# Changing a minibinder against a bacterial reactive intermediate/imine deaminase

The starting design is an 84-residue, four-helix minibinder that lies along the N-terminal stretch of a bacterial reactive intermediate/imine deaminase and rests against one of its helices. Nothing here was measured: both structures and outcomes are computed predictions.

Target: MTKIKSPSKRRMVMPKKVLQPKAWIPRGPYSLGTQVGNLAFVAGQISQDNDGKLIGPGDVKAQTRVVIEKIQQILAEAGMTLEDVVSTTVYLQNLSDYKEMNEVYAALFKKDFPARATVRADLAGEGLLVEIAAIAARG

Starting design: SEEEENLREDLEALREMISAFERVIAEMERRGASEGALLAPKAFLRQAKEALASGDPERIWFVAYEIDQSKTKEEVERVLEEMQ

Computed backbone of the complex, before any changes:
């Protein structure tokens, strides 16, 4: 069998889908991601485990890797990959971390990079150096 | 009824998706596929199994529809063809 049967035909219904990977939980009144039709919205990800413990203290490269890998896992719930990301917003605690954040970001997104804003912001948690929100679209 | 026939079709599609995705994920793992390449097929497999277990016709249809429209399903079908 090389072709999988399609489901029944119905009128198009485009309900909101909550994107909830097994590995990560939201630590507040928000979804890790949502999807409507071909668009997915990924909440700002930070380098904390499910207990709120910081991952990669003092290390913006480690934190950026955790953040983007979380985005990847959230998008997988929509059958999407990092290649489907069309827009990111990067929040940095310290702009001096810009170059090191970019090194990891480039390594993980690889090519055809998302549109992006990068700004300094006070992040909501002790020791957080980077937060990234994303929008993805299935082509 | 039309609703009963639709549910039968949707269940058949979902069961085929589960079987195909299980076979392809195992093959991809055998080939040494990266953890990243396995994320989407594994997520959809889990969602399909949860939808089936729910018994909810709307959830069953919606998950089958989402998988059917995905490039993940296209990749799974491509691997199945390679396995012939």
């Amino acid at each position: 069998m090389t072709k999988i049967k399609s489901p029944s035909k119905r009128r198009m219904v485009m309900p909101k889908k909550v994107l909830q990977p097994k590995a990560w939980i939201p630590r507040g009144p928000y979804s890790l991601g949502t999807q409507v039709g071909n668009l997915a919205f990924v909440a700002g990800q930070i380098s904390q485990d499910n207990d709120g413990k910081l991952i990669g203290p003092g290390d913006v490269k480690a934190q950026t890797r955790v953040v983007i890998e979380k985005i990847q896992q959230i998008l997988a719930e929509a059958g999407m990959t990092l290649e489907d990301v069309v827009s990111t917003t990067v929040y940095l605690q310290n702009l001096s971390d810009y170059k090191e954040m970019n090194e990891v970001y480039a390594a993980l997104f690889k090519k055809d990079f998302p549109a992006r804003a990068t700004v300094r912001a006070d992040l909501a948690g002790e020791g957080l150096l980077v937060e990234i929100a994303a929008i993805a679209a299935r082509g | 009824s039309e609703e009963e026939e639709n549910l039968r079709e949707d269940l058949e599609a979902l069961r085929e998706m589960i079987s195909a995705f299980e076979r392809v994920i195992a093959e991809m793992e055998r080939r040494g596929a990266s953890e990243g390449a396995l994320l989407a097929p594994k997520a959809f497999l889990r969602q399909a199994k949860e939808a089936l277990a729910s018994g909810d016709p709307e959830r069953i249809w919606f998950v089958a529809y989402e998988i059917d429209q995905s490039k993940t399903k296209e990749e799974v079908e491509r691997v199945l063809e390679e396995m012939q």

Binder helices 1, 3 and 4 follow the target's loop residues from Thr2 to Pro15, while helix 2 covers target Gln72 to Gly79. Each mutant is compared with the baseline, the best design so far, and every change is made in the binder.

## N6L

Asn6, in helix 1, rests against target Ser8. True or false: N6L is predicted to outbind the baseline.

Result: False; they are expected to tie. Leu6 only grazes target Ser8 and Arg10, while binder Tyr65 gains contact with target Met14. The original contact seems dispensable, and the baseline stays.

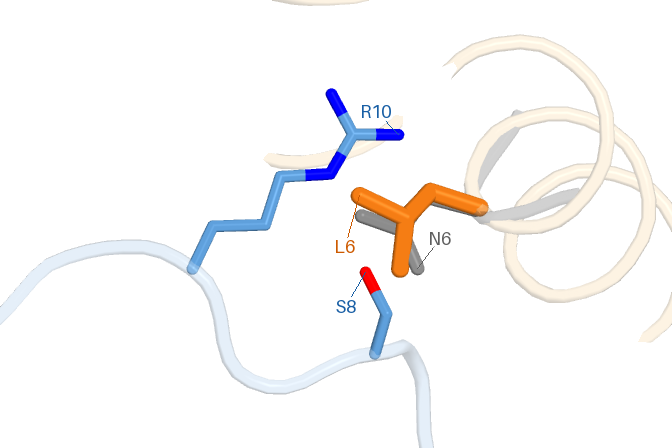
N6L near target Ser8 and Arg10, with the old side chain gray, the new one orange and target residues blue. Only one of the repeated predictions is pictured each time, with dashes for its possible hydrogen bonds; only those that persist from model to model count as bonds in the text.

## E81N

Glu81, in helix 4, leans on target Thr2. Which way does E81N shift predicted affinity?

Result: Neither way. Asn81 brushes target Met1 and Thr2, and binder Gln84 loses Thr2, suggesting that these contacts at the chain's tip contribute little.

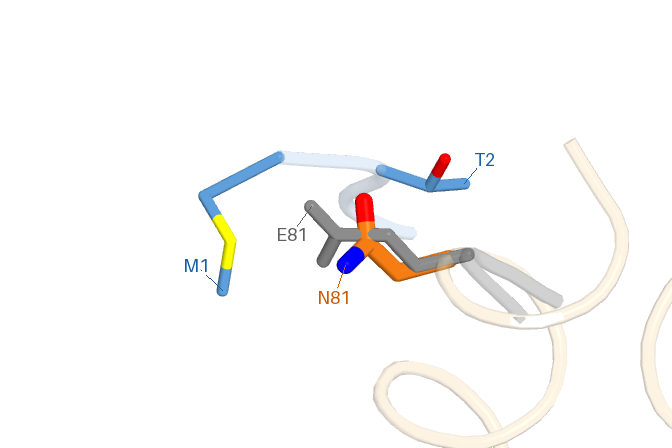
E81N beside target Met1 and Thr2.

## D10Q+A40S+F62E

Asp10 hydrogen-bonds to target Ser8 and forms a salt bridge with Arg10. Ala40 touches target Ala76 and Gly79, and Phe62 meets target Pro15 and Lys17. What happens to predicted binding?

Result: It likely stays put. Gln10 loses those polar bonds and Ser40 keeps only Gly79. Glu62 touches target Met14 and Pro15, and binder Trp61 and Tyr65 also reach Met14, so gains may offset losses.

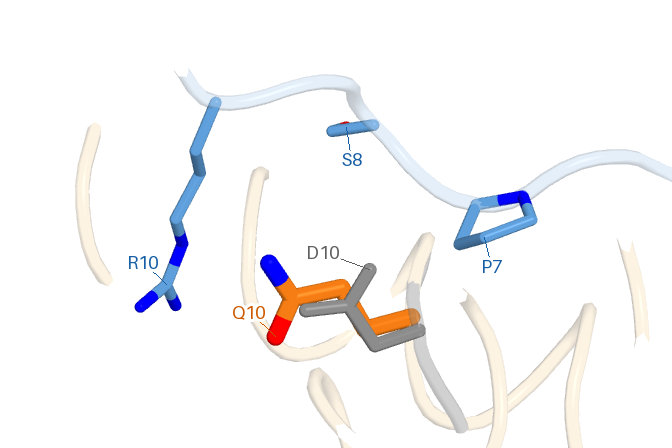
D10Q with target Pro7, Ser8 and Arg10.

## E16Q

Glu16, in helix 1, lies against target Lys5 and hydrogen-bonds to its backbone. True or false: E16Q is predicted to outperform the baseline.

Result: False; the prediction is a tie. Gln16 keeps the backbone bond and touches target Met1. An amide can supply that bond, so the charge appears unnecessary.

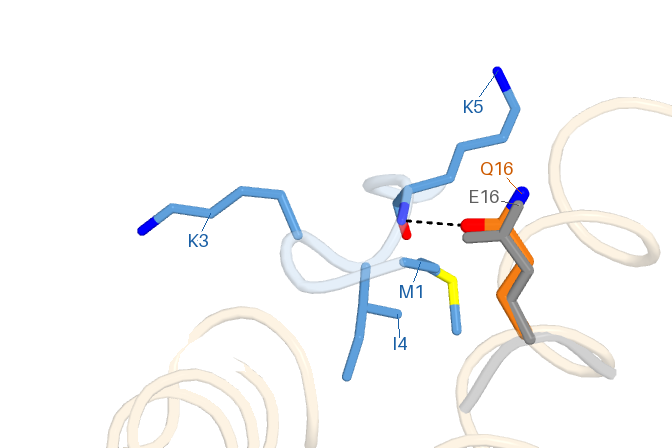
E16Q among target Met1, Lys3, Ile4 and Lys5.

## A43F

Ala43, in helix 2, sits against target Ala76 and Glu77. In which direction does A43F move predicted affinity?

Result: Sharply downward, and the mutant cannot be placed reliably on the target. The helices probably meet too closely here to admit an aromatic ring.

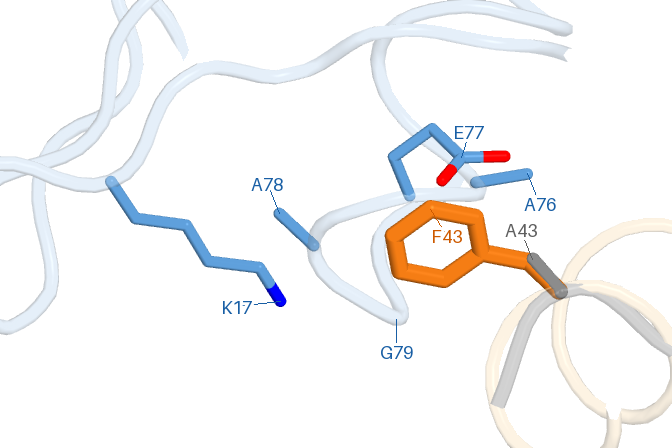
A43F laid onto the baseline's pose, near target Lys17 and Ala76 to Gly79.

## S70E

Ser70, in the loop before helix 4, has no lasting contact with the target. What happens to predicted binding with S70E?

Result: It likely falls steeply, and no dependable binding arrangement emerges. The contacts do not explain this, though a longer, charged side chain might disturb the turn that positions helix 4.

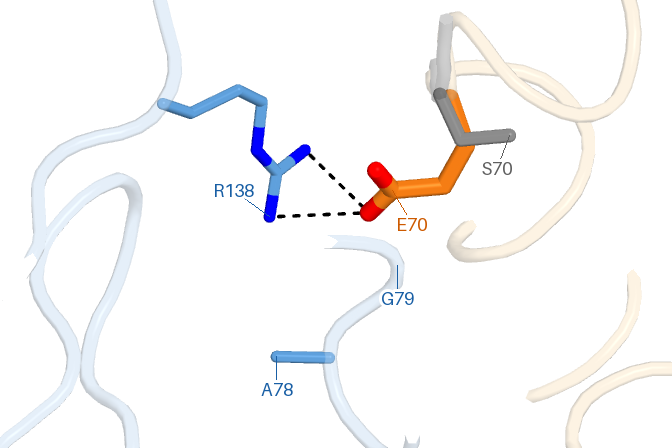
S70E with target Ala78, Gly79 and Arg138.

## Q47N+A64I+E66R

Gln47 hydrogen-bonds to target Lys17 and Glu77, Ala64 rests on target Pro7, and Glu66 skims target Lys17 and Gln35. True or false: this mutant is predicted to beat the baseline.

Result: False; it is expected to bind far worse, with its placement uncertain. Asn47 may be too short for those bonds, Ile64 may crowd the proline, and Arg66 may repel the lysine. No single change can be blamed.

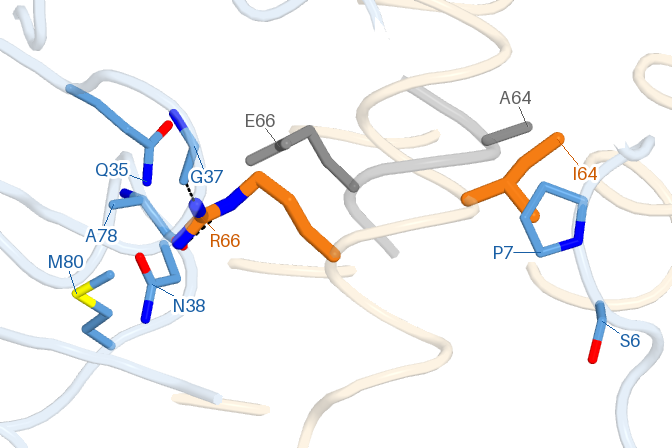
E66R and A64I, with target residues including Ser6, Pro7, Gln35 and Ala78.

## F62Y

Phe62, in helix 3, contacts target Pro15 and Lys17. Which way does F62Y shift predicted affinity?

Result: Neither way. Tyr62 keeps Pro15 but loses Lys17, and its added hydroxyl finds no evident partner on the target.

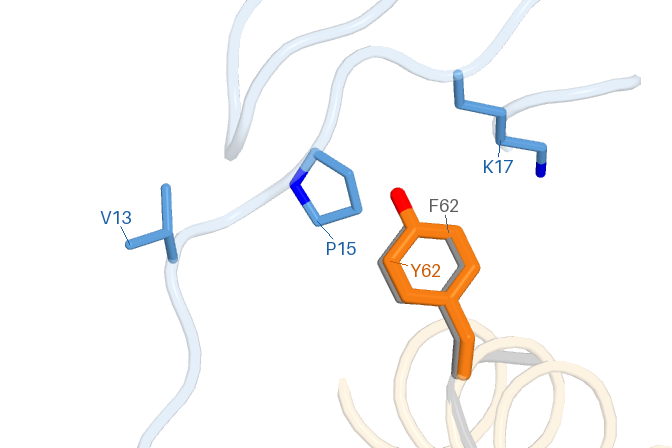
F62Y beside target Val13, Pro15 and Lys17.

## L39H

Leu39, in helix 2, lies across target Gln72 and Gln73. What happens to predicted binding with L39H?

Result: It likely goes down, and the mutant's position becomes unclear. Leucine may fit the hydrocarbon portions of these glutamines better than a flat, polar ring does.

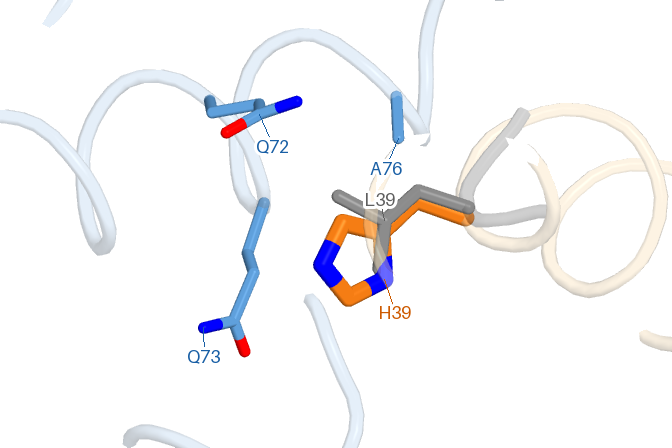
L39H near target Gln72, Gln73 and Ala76.

## F62R

The baseline's Phe62 sits against target Pro15 and Lys17. True or false: F62R is predicted to outperform the baseline.

Result: True, and the mutant becomes the baseline. Arg62 lies along target Met14 and Pro15, while binder Trp61 and Tyr65 also gain Met14. Arginine's long side chain may suit this loop, but the Glu62 mutant gained the same contacts and only tied, so they are at best a partial explanation.

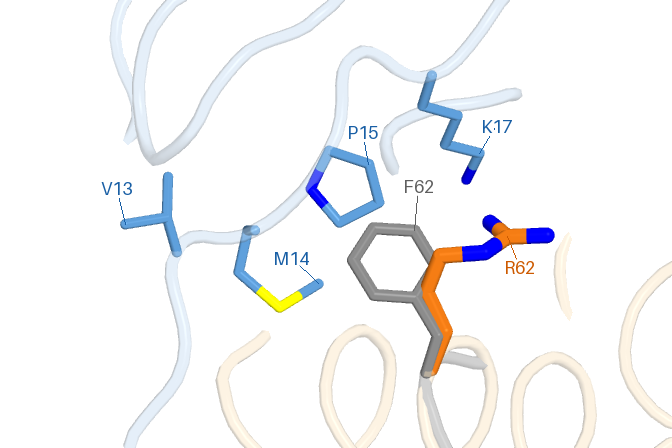
F62R with target Val13, Met14, Pro15 and Lys17.

## E12H+A13V+E66D

Glu12 forms a salt bridge with target Lys5, and Ala13 touches target Lys5, Ser6 and Pro7. In this baseline, Glu66 pairs with target Lys17. In which direction does predicted affinity move?

Result: Upward, and all three changes are carried forward. Val13 keeps alanine's partners, perhaps filling the space better. Asp66 retains the salt bridge, and binder Arg62 gains a hydrogen bond to the backbone of target Pro15. His12 hardly reaches Lys5, and binder Glu16 loses its bond there. The credit cannot be divided among the changes.

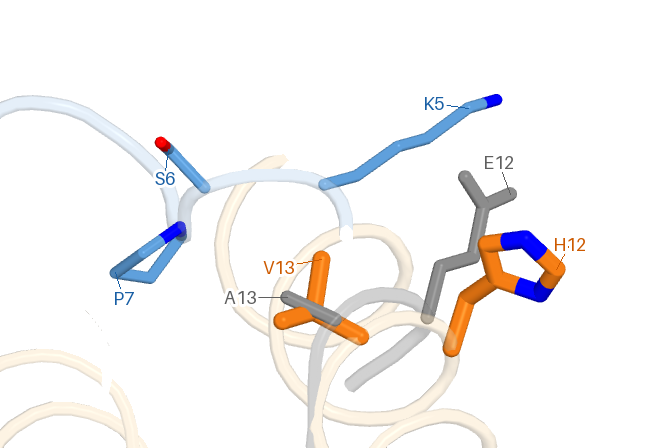
A13V and E12H along target Lys5, Ser6 and Pro7.

## L39V+A43V+D68N

Leu39 covers target Gln72 and Gln73, and Ala43 meets target Ala76 and Glu77. Asp68 hydrogen-bonds to target Ser6 and touches Pro7. What happens to predicted binding?

Result: It likely drops a long way, with no trustworthy model of the complex. Crowding at position 43 would agree with A43F, but the shorter Val39 or uncharged Asn68 could also contribute.

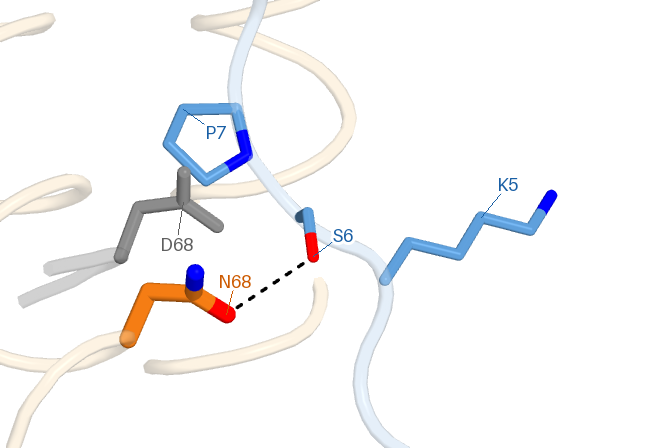
D68N beside target Lys5, Ser6 and Pro7.

## W61A

Trp61, in helix 3, hydrogen-bonds to the backbone of target Ser8 and lies against Arg10 and Met14. True or false: W61A is predicted to outbind the baseline.

Result: False; they are expected to tie, and Trp61 stays. Ala61 touches only target Met12, but neighbours may compensate. Binder Asn6 reaches target Arg10, binder Arg62 reaches target Lys17, and binder Glu16 regains its bond to target Lys5.

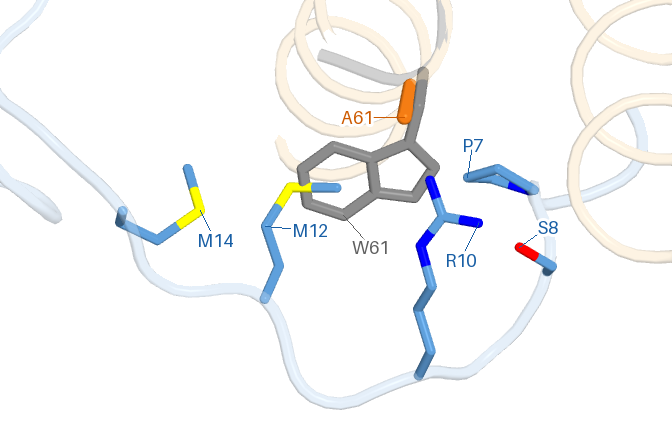
W61A with target Pro7, Ser8, Arg10, Met12 and Met14.

## E74K

Glu74, in helix 4, makes no persistent contact with the target. Which way does E74K shift predicted affinity?

Result: Upward, making this the new baseline. Lys74 also stays clear of the target, and binder Glu77 loses a salt bridge to target Lys3, so the contacts do not account for the gain. Lysine might instead steady this acid-rich helix.

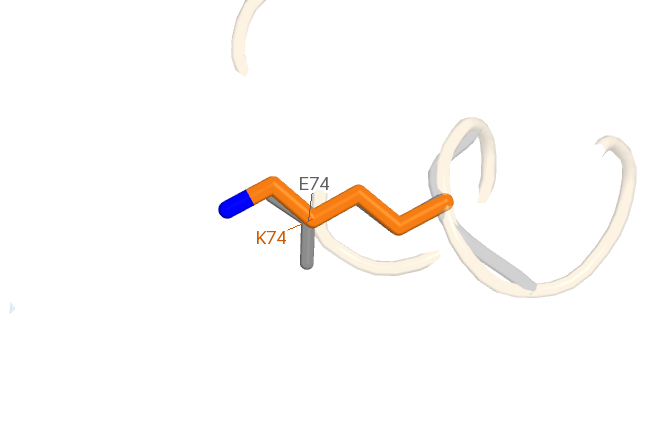
E74K, with no target residue close enough to be drawn.

## A43N+K71Q+E81M

Ala43 meets target Ala76 and Glu77. Lys71 hydrogen-bonds to target Thr81 and forms a salt bridge with Asp84, while binder Glu81 touches target Thr2. What happens to predicted binding?

Result: It likely falls sharply, and the docking is unreliable. Asn43 adds bulk at a seemingly tight spot, and Gln71 lacks the charge for a salt bridge. Both are suspects, though none of the three changes is tested alone.

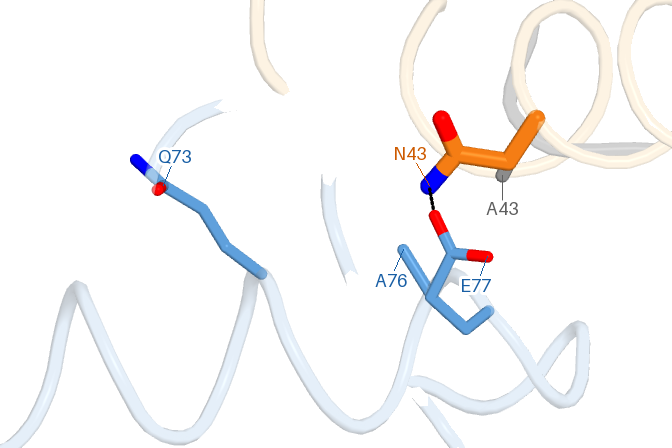
A43N near target Gln73, Ala76 and Glu77.

## L39Q+R62W+T72S

Leu39 rests on target Gln72 and Gln73. Arg62 touches target Met14 and bonds to the Pro15 backbone, and Thr72 bonds to the backbone of target Gly79. True or false: this mutant is predicted to beat the baseline.

Result: False; it is expected to bind far worse. Gln39 gains a hydrogen bond to target Gln72 but loses Gln73, Trp62 lies on target Val13 and Pro15, and Ser72 scarcely reaches Gly79. Binder Asp10 also loses its salt bridge, and Trp61 leaves target Met14. The lost backbone bonds may be part of the combined cost.

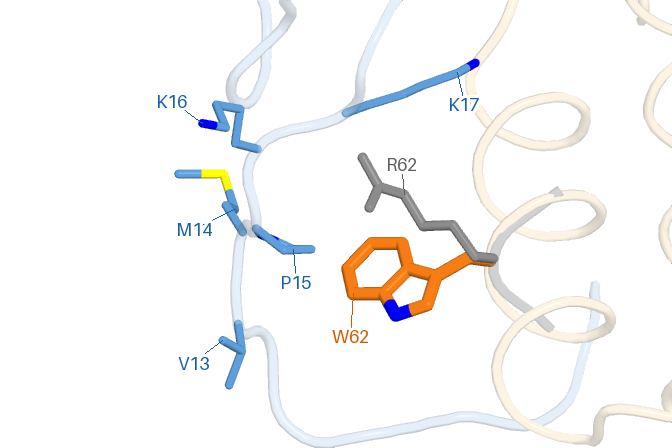
R62W along target Val13 to Lys17.

## D10Y+E58N+Q84T

Asp10 and Glu58 both form salt bridges with target Arg10. Asp10 also bonds to target Ser8, and Gln84 touches target Thr2. In which direction does predicted affinity move?

Result: Steeply downward, with no convincing placement. The earlier Gln10 mutant kept Glu58 and tied, so removing both of the arginine's acidic partners may be the problem. Tyrosine's bulk or Thr84 could also matter.

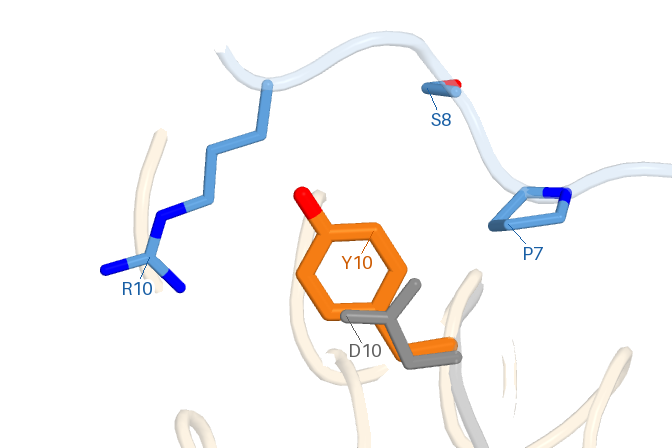
D10Y with target Pro7, Ser8 and Arg10.

## F44Y+R62Q+E77A

Phe44 covers target Ala78 and Gly79, and Arg62 engages target Met14 and Pro15. Binder Glu77 runs along target Thr2 to Ile4, bonding to the Ile4 backbone. What happens to predicted binding?

Result: It likely goes down a great deal. Tyr44 adds hydrogen bonds to the backbone of target Ala78 and Gly79, but Gln62 and Ala77 only brush target Pro15 and Ile4, respectively. Those losses plausibly outweigh the new bonds, although Tyr44's own effect is unknown.

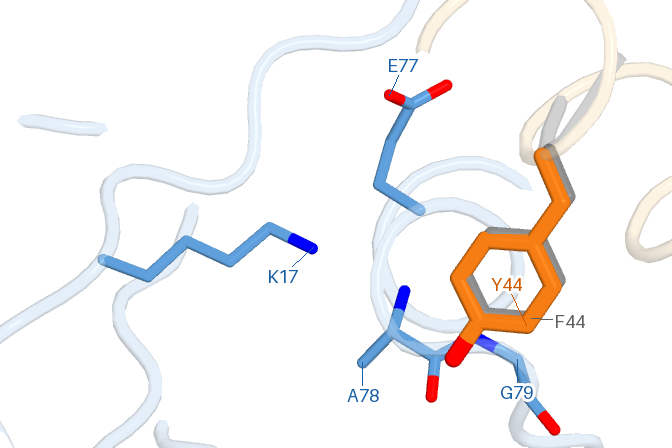
F44Y near target Lys17, Glu77, Ala78 and Gly79.

## The best design and what the target wants

The best design carries E12H+A13V+F62R+E66D+E74K. It is predicted to bind far better than the starting design, and its interface is modelled with confidence.

Final design: SEEEENLREDLHVLREMISAFERVIAEMERRGASEGALLAPKAFLRQAKEALASGDPERIWRVAYDIDQSKTKKEVERVLEEMQ

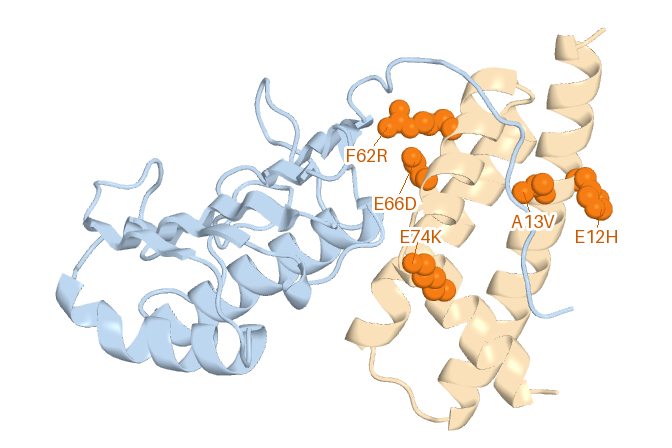
The final complex, with the target pale blue, the binder pale orange and side chains that differ from the start as orange spheres.

Against the target's helix, the predictions favor a small alanine at binder position 43 and leucine at 39, the choices best supported by single changes. They also favor keeping Gln47, Lys71 and Thr72 as polar partners for target Glu77, Asp84 and Gly79, though these are altered only in combination.

Along the target's N-terminal stretch, the predictions favor arginine at binder position 62 beside target Met14 and Pro15. Less directly, they support compact nonpolar residues at 13 and 64 around target Pro7, acidic partners for target Arg10 and Lys17, and binder Glu77 bonded to the backbone of target Ile4. Binder positions 6, 16, 61 and 81 each tolerate a substitution.

The predictions argue against bulk at binder position 43, histidine at 39 and, tentatively, removing both acids at 10 and 58. Residues without steady target contact matter too: the models favor lysine over glutamate at 74 and serine over glutamate at 70.